Nanobody variants against translation initiation factor IF-1

The target was IF-1 from Alphaproteobacteria, a small protein that helps the bacterial ribosome begin translation. The site combined its N-terminal tail, the strand that follows, and a neighbouring, largely hydrophobic surface of strands and loops. Nothing was assayed: all structures and effects on binding are model predictions.

Target sequence: MAKTEPIIVTGEVIKVLPKETKFKVKLSDSEHIITAYISGKIRMHHIKIIRGDKVDVEMTPYDLNMGRITHRHK

Starting nanobody sequence: QVQLVESGGGMVQPGGSLRLSCAASGFTGGTIYMSWVRRAPGKGPEWVSVIKVDTNRKVYADSVEGRFTISRDNAKNTLYLQMNSLKPEDTALYYCARVILEGRKSSIYWGQGTQVTVSS

Predicted starting complex, target first:
């Protein structure tokens, strides 16, 4: 597969799934809800993601329903 | 406001062809990807094809390569999917998506979908 540019979107965490490793995130630009997991950066800095948090999510064009949380706003 | 409207779905027999259209309006620039995604009954979303706007490079899922062709008409702001040699497993709700880049952030816009049913 050829190299692609990452897609970076913003959204709000609306649900924390069991074991707090995955989250449902509603994207700010639509009512689209994706499943997201935390990045190693978030884990290394011990950032806890909770319902209501505004986050940046990195996605690929090959999976627009899954992404990786890379930043928590506030 | 960006709006995406799919059309061209319907019922066809195995081996048949359909051409899907996705008309965009309200768009002001910044598109980096245009994509088709499908959702079969009881299944999650499956990407079908994507076009990278700046290079016009087209990529297809293995399951459709050689049978489907993604294309666009810039003058009409319309994305197409030509589907040939259709199989029952191609039955799904087909959505178009457009990825817009503004600065360092992206927005993803989706249409409402058009139904494709392949059965005898």
């Amino acid at each position: 597969m050829a190299k692609t540019e990452p897609i970076i979107v913003t959204g709000e965490v609306i649900k924390v799934l069991p074991k707090e490793t995955k989250f449902k995130v509603k994207l700010s630009d639509s009512e689209h809800i994706i499943t997201a997991y935390i990045s190693g950066k978030i884990r290394m800095h011990h950032i806890k993601i909770i319902r209501g948090d505004k986050v940046d999510v990195e996605m690929t064009p090959y999976d627009l329903n899954m992404g990786r949380i890379t930043h928590r706003h506030k | 406001q960006v709006q995406l409207v799919e059309s061209g779905g319907g019922m066809v027999q195995p081996g048949g062809s359909l051409r899907l259209s996705c008309a965009a309006s309200g768009f002001t620039g910044g598109t980096i990807y245009m994509s088709w995604v499908r959702r079969a009954p009881g299944k999650g979303p499956e990407w079908v094809s994507v076009i990278k706007v700046d290079t016009n490079r087209k990529v297809y899922a293995d399951s459709v390569e050689g049978r489907f062709t993604i294309s666009r008409d810039n003058a009409k702001n319309t994305l197409y999917l030509q589907m040939n040699s259709l199989k029952p497993e191609d039955t799904a709700l087909y959505y178009c998506a457009r990825v817009i880049l503004e600065g360092r952030k992206s927005s993803i816009y989706w249409g409402q979908g058009t139904q494709v049913t392949v059965s005898s």

Numbering is sequential along each chain and follows no antibody scheme. Each variant was made from the best design so far, called the parent, and ranked against it.

V59F/S107Y changed the binder's Val59 in CDR2, which lay against target Tyr62, and Ser107 in CDR3, which hydrogen-bonded to target Asp29. The variant ranked about level with the parent and was not kept. Phe59 still met Tyr62, and Tyr107 touched Asp29 without the hydrogen bond, so the larger rings apparently offered no net gain.

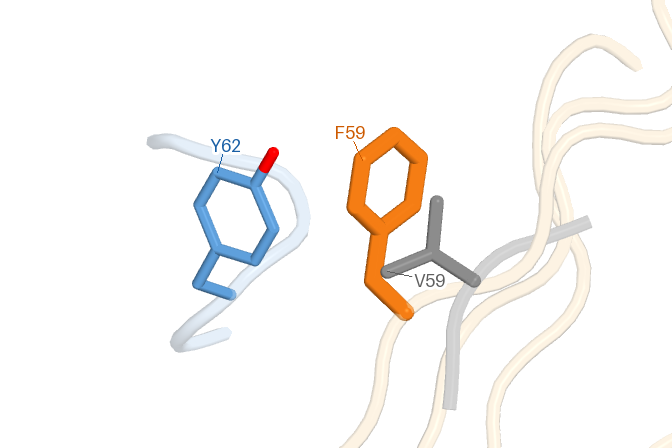
V59F beside target Tyr62, with the old side chain gray, the new one orange and target residues blue. Throughout, dashed lines are the polar contacts of just the one model drawn; only those that persist from model to model count as bonds in the text.

R57E reversed the charge of a CDR2 residue that rested against target Ala2. It ranked far higher and became the parent. Glu57 hydrogen-bonded to the Ala2 backbone and touched target Met1, as binder Val59 now did too. The target's amino terminus and Lys3 carry positive charge, so removing a repelling arginine may have mattered as much as adding the acid.

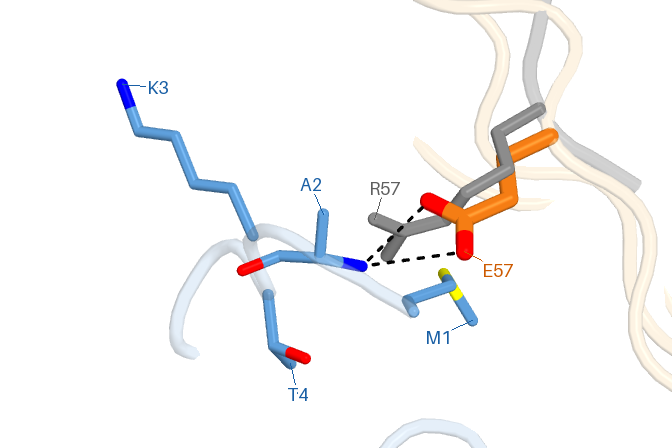
R57E with target Met1, Ala2, Lys3 and Thr4.

In the new parent, binder Lys52 touched target Met1 and Thr4, and binder Val59 touched Met1 and Tyr62. Changing both, as K52R/V59T, was expected to hurt. Arg52 gained a salt bridge to target Glu5 and a hydrogen bond to the Lys3 backbone, but Thr59 kept only Tyr62. The polar gains may not have repaid the lost hydrophobic contact, though the edits were not separated.

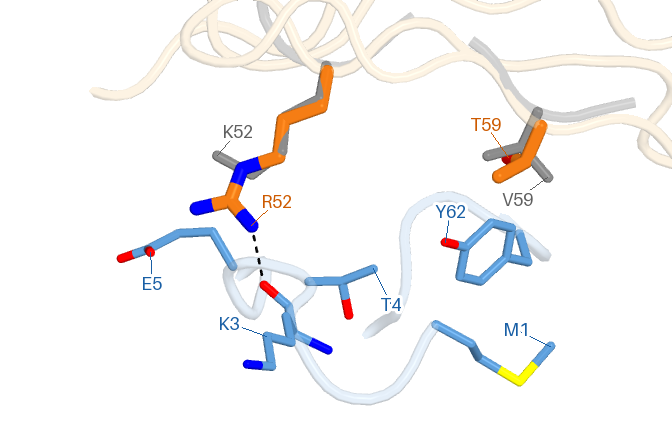
K52R/V59T with target Met1, Lys3, Thr4, Glu5 and Tyr62.

K105Y/S106A altered CDR3, where Lys105 touched target Ile8, hydrogen-bonded to Thr10 and formed a salt bridge with Asp56, while Ser106 paired backbone to backbone with Ile8. This variant ranked lower. Tyr105 lay against the same residues, with a hydrogen bond replacing the salt bridge, and Ala106 kept the backbone pairing and reached target Ile7. These contacts did not clearly explain the drop.

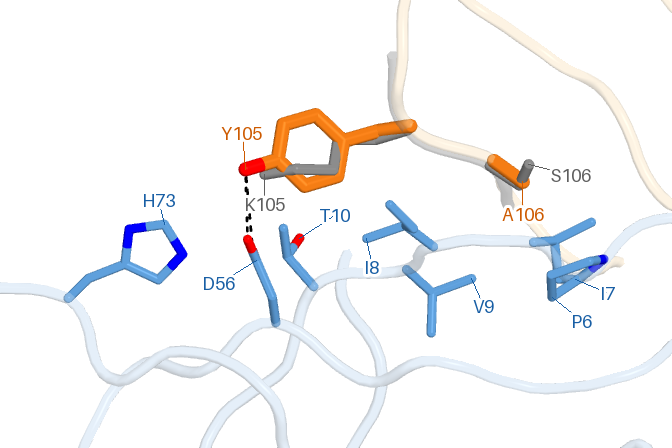
K105Y/S106A with target Ile7, Ile8, Thr10 and Asp56.

V50K/I108R put charges at binder Val50, which touched target Met1 and Tyr62, and at Ile108 in CDR3, which sat against target Val9, Met59 and Leu64. It ranked far lower, and the nanobody could not be placed reliably. Forcing charged groups against hydrophobic surfaces was the likely cost.

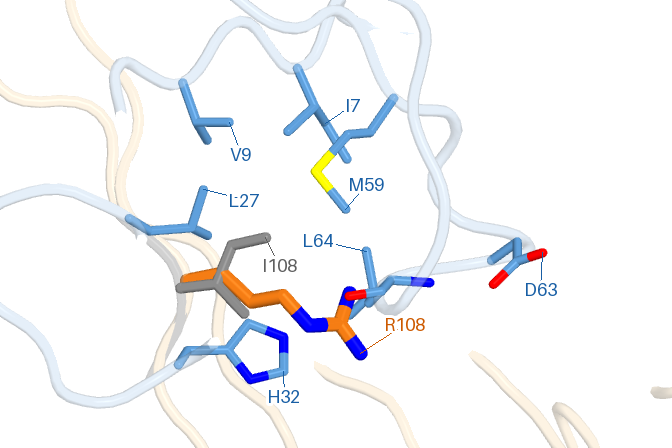
I108R laid onto the parent's pose, near target Val9, Met59 and Leu64.

Y33V/I108W enlarged the same Ile108 and shrank Tyr33 in CDR1, which touched target Met1, Glu5, Ile7 and Pro61 and hydrogen-bonded to the Glu5 backbone. The pair was expected to hurt badly, and no trustworthy complex emerged. Valine probably lacked the reach of tyrosine, and tryptophan may have been too bulky for its patch.

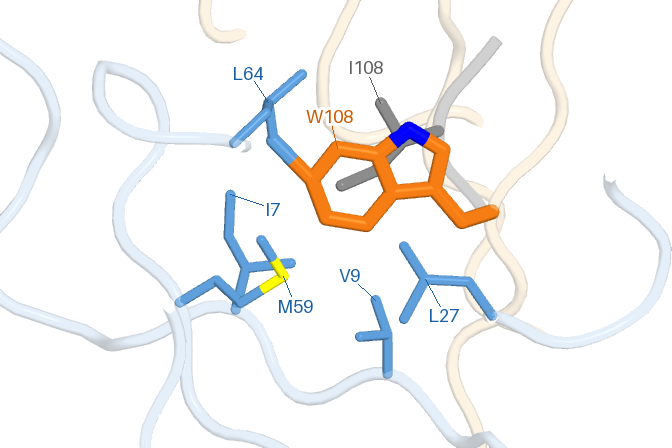
I108W among target Ile7, Val9, Leu27, Met59 and Leu64.

V50I/V99L added a carbon each to binder Val50, against target Met1 and Tyr62, and Val99 in CDR3, against target Ile7 and Leu64. The result ranked far lower, with an uncertain binding mode. Since both side chains stayed hydrophobic, at least one position may have had little tolerance for a different size or shape.

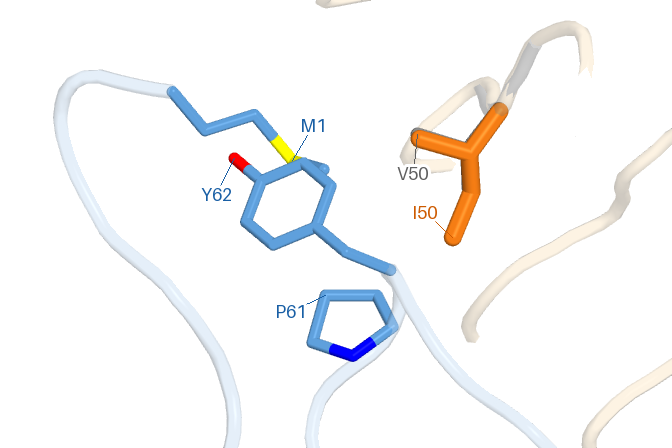
V50I laid onto the parent's pose, with target Met1, Pro61 and Tyr62.

K52P replaced the CDR2 lysine that lay along target Met1 and Thr4. It was expected to hurt greatly. Pro52 only grazed target Lys3, and binder Val59 lost Met1. Proline probably removed support for the target's tail and may also have distorted CDR2.

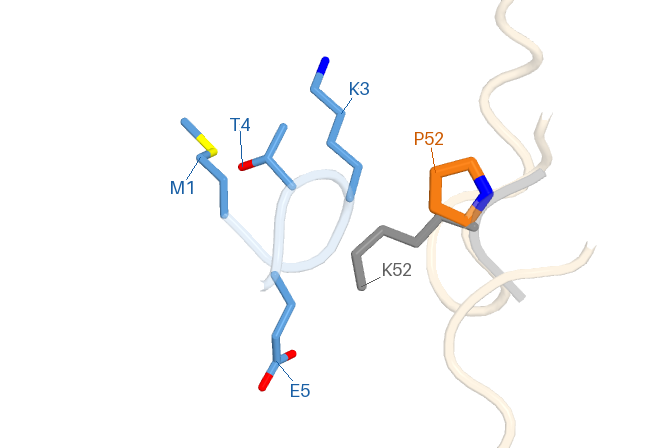
K52P with target Met1, Lys3, Thr4 and Glu5.

Y33P/S35T changed binder Tyr33, with its hydrogen bond to target Glu5, and nearby Ser35, which only brushed target Leu64. The variant fell far below the parent in rank and gave no dependable placement. Loss of the ring or backbone strain from proline could have been responsible, and the part played by Thr35 was unknown.

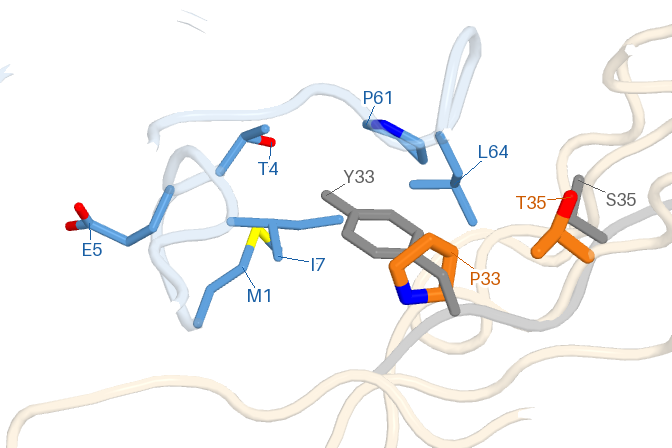
Y33P/S35T with target Glu5, Ile7, Pro61 and Leu64.

Y33F/R104N removed the hydroxyl that linked binder Tyr33 to the target backbone and replaced Arg104 in CDR3, which scarcely reached target Ile8. It ranked lower. Phe33 kept target Ile7 and Pro61 but lost Met1 and Glu5, hydrogen bond included, while Asn104 stayed marginal. This suggested a role for the hydroxyl, although the lost charge at 104 could have contributed.

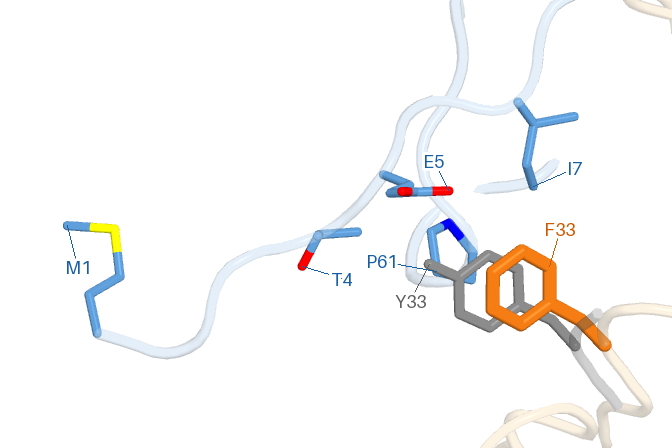
Y33F with target Met1, Glu5, Ile7 and Pro61.

Y33W/E57R enlarged the binder's ring beside target Ile7 and Pro61 and restored arginine in place of Glu57, which contacted target Met1 and Ala2. Together the edits were expected to hurt severely, and the complex was poorly defined. Arg57 had already ranked far below Glu57, so the effect of tryptophan could not be judged separately.

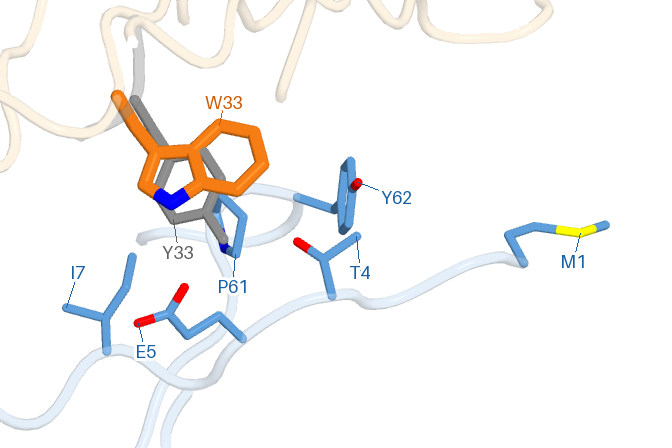
Y33W with target Met1, Glu5, Ile7, Pro61 and Tyr62.

L101R/E102R changed Leu101 and Glu102 in CDR3, neither of which had a lasting contact with the target. The variant ranked higher and became the parent. Arg101 formed a salt bridge with target Glu5, which binder Ile32 now touched as well, while Arg102 remained without a steady partner. The bridge was a plausible cause, but a more positive loop may also have helped near the site's acidic residues.

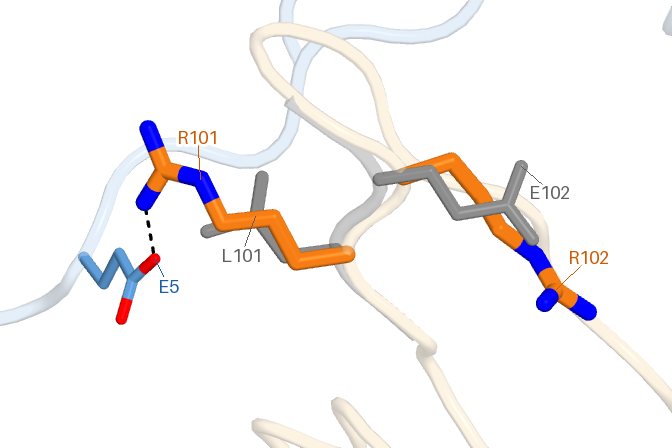
L101R/E102R with target Glu5.

Y33K/Y109K placed lysines at binder Tyr33, still against target Met1, Glu5, Ile7 and Pro61, and at Tyr109 in CDR3, which had no consistent contact. It ranked far lower and yielded no credible pose. A flexible, charged chain was probably a poor substitute for the ring at 33, though Tyr109 might also have supported its own loop.

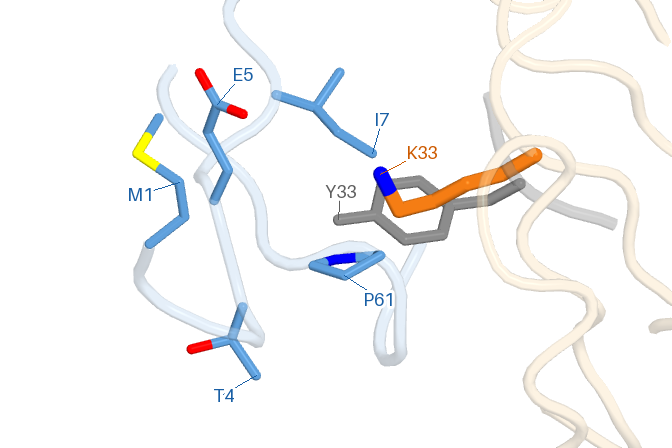
Y33K with target Met1, Glu5, Ile7 and Pro61.

Y33P alone replaced that same tyrosine, which spanned the target's tail and Pro61. It was expected to hurt greatly. Pro33 touched only Pro61, while binder Ile32 lost target Glu5 and binder Lys52 lost Met1. Proline thus sufficed for a large drop without S35T, apparently by loosening the hold on the tail.

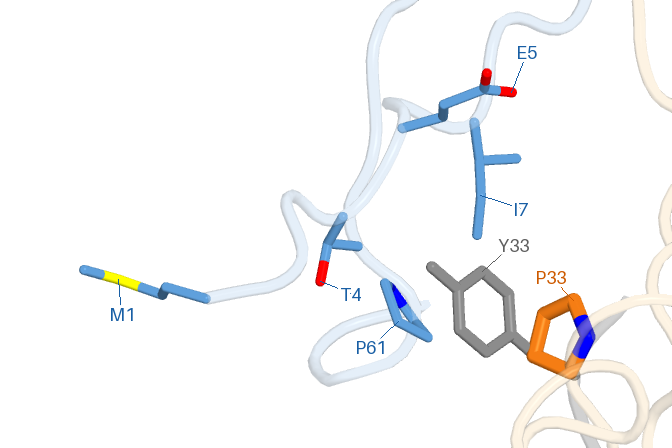
Y33P with target Met1, Thr4, Glu5, Ile7 and Pro61.

Y33M/I108G exchanged the binder's ring near target Glu5 and Ile7 for a flexible chain and removed the side chain covering target Val9, Met59 and Leu64. The pair ranked far lower, leaving the nanobody's position unresolved. Packing was likely lost in both regions at once.

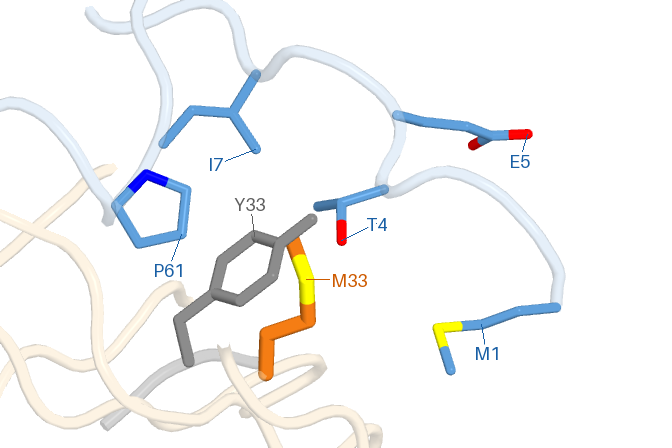
Y33M with target Met1, Glu5, Ile7 and Pro61.

Y33V on its own put a small branched residue where binder Tyr33 met target Met1, Glu5, Ile7 and Pro61. It ranked far lower. Like proline, Val33 kept only Pro61, and binder Ile32 and Lys52 lost the same tail contacts. The resemblance pointed to the missing tyrosine, more than any strain peculiar to proline, as the cause.

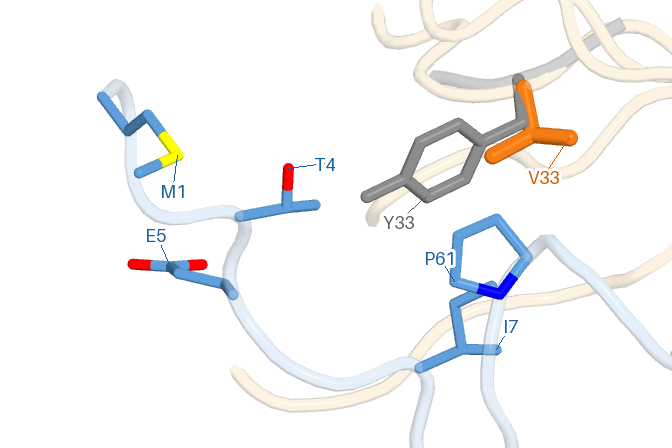
Y33V with target Met1, Thr4, Glu5, Ile7 and Pro61.

I32G/E57F changed Ile32 in CDR1, which touched target Glu5, and binder Glu57, which touched Met1 and hydrogen-bonded to Ala2. It was expected to make little difference, and the parent stayed. Gly32 had no steady contact, while Phe57 lay against target Lys3 and Thr4. Unless the edits offset each other, position 57 did not require an acid, and the earlier gain there may have come mainly from losing arginine.

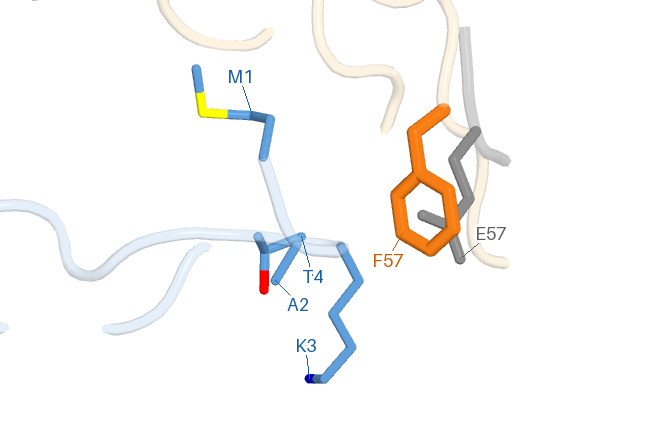
E57F with target Met1, Ala2, Lys3 and Thr4.

R101K/K105Y changed binder Arg101, paired with target Glu5, and binder Lys105, which contacted target Ile8, Thr10 and Asp56. This variant ranked higher and was kept. Lys101 preserved the salt bridge, and Tyr105 spread over Ile8, Val9, Thr10 and Asp56, hydrogen-bonding to the aspartate. Broader coverage of the strand may have helped. However, K105Y had ranked lower alongside S106A in an earlier parent, so neither edit could be credited alone.

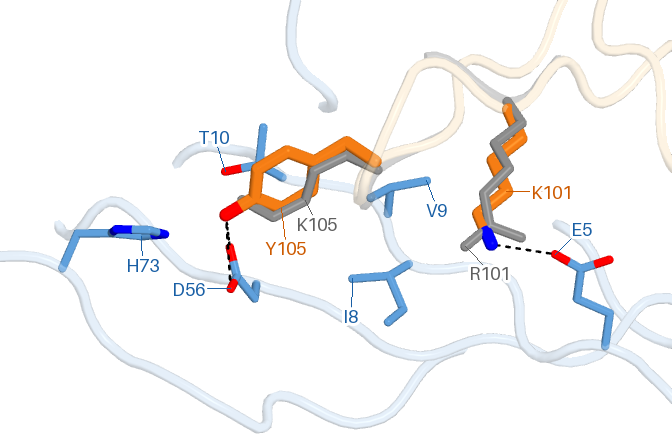
R101K/K105Y with target Glu5, Ile8, Val9, Thr10 and Asp56.

That variant was the best overall. It carried R57E/L101K/E102R/K105Y relative to the start, ranked far higher than the start, and had a confidently predicted interface.

Final nanobody sequence: QVQLVESGGGMVQPGGSLRLSCAASGFTGGTIYMSWVRRAPGKGPEWVSVIKVDTNEKVYADSVEGRFTISRDNAKNTLYLQMNSLKPEDTALYYCARVIKRGRYSSIYWGQGTQVTVSS

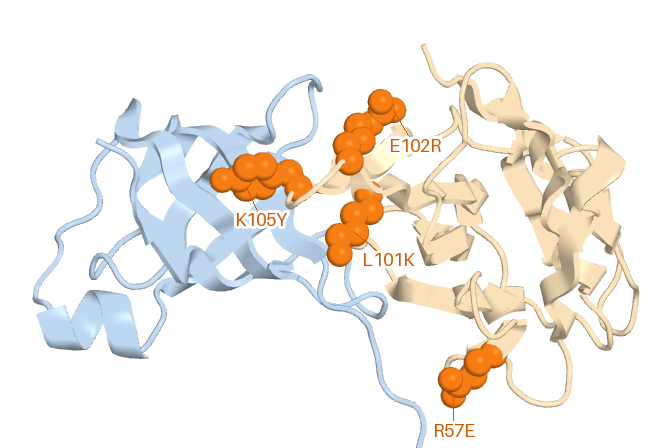
The whole final complex, with the target pale blue, the binder pale orange and side chains that differ from the start as orange spheres.

The predictions most clearly favored tyrosine at binder position 33, with its ring against target Ile7 and Pro61 and its hydroxyl at the Glu5 backbone. They also favored keeping the binder's aliphatic contacts: Val50 and Val59 on target Tyr62, Val99 on Ile7 and Leu64, and Ile108 on Val9, Met59 and Leu64. The unedited framework residues Pro45, Trp47 and Trp110 completed this surface, and binder Ser106 paired with the backbone of target Ile8.

Around that core, the favored binder had Lys52 along the target's tail, glutamate or possibly phenylalanine at 57, a positive residue at 101 facing target Glu5, and Tyr105 across the strand, with Arg104 supplying a salt bridge to target Asp56. The predictions argued against replacing Tyr33, against proline at 52 and against arginine at 57. On the evidence of paired edits only, they also disfavored added charge at 50 or 108 and changes of size at 50, 99 or 108.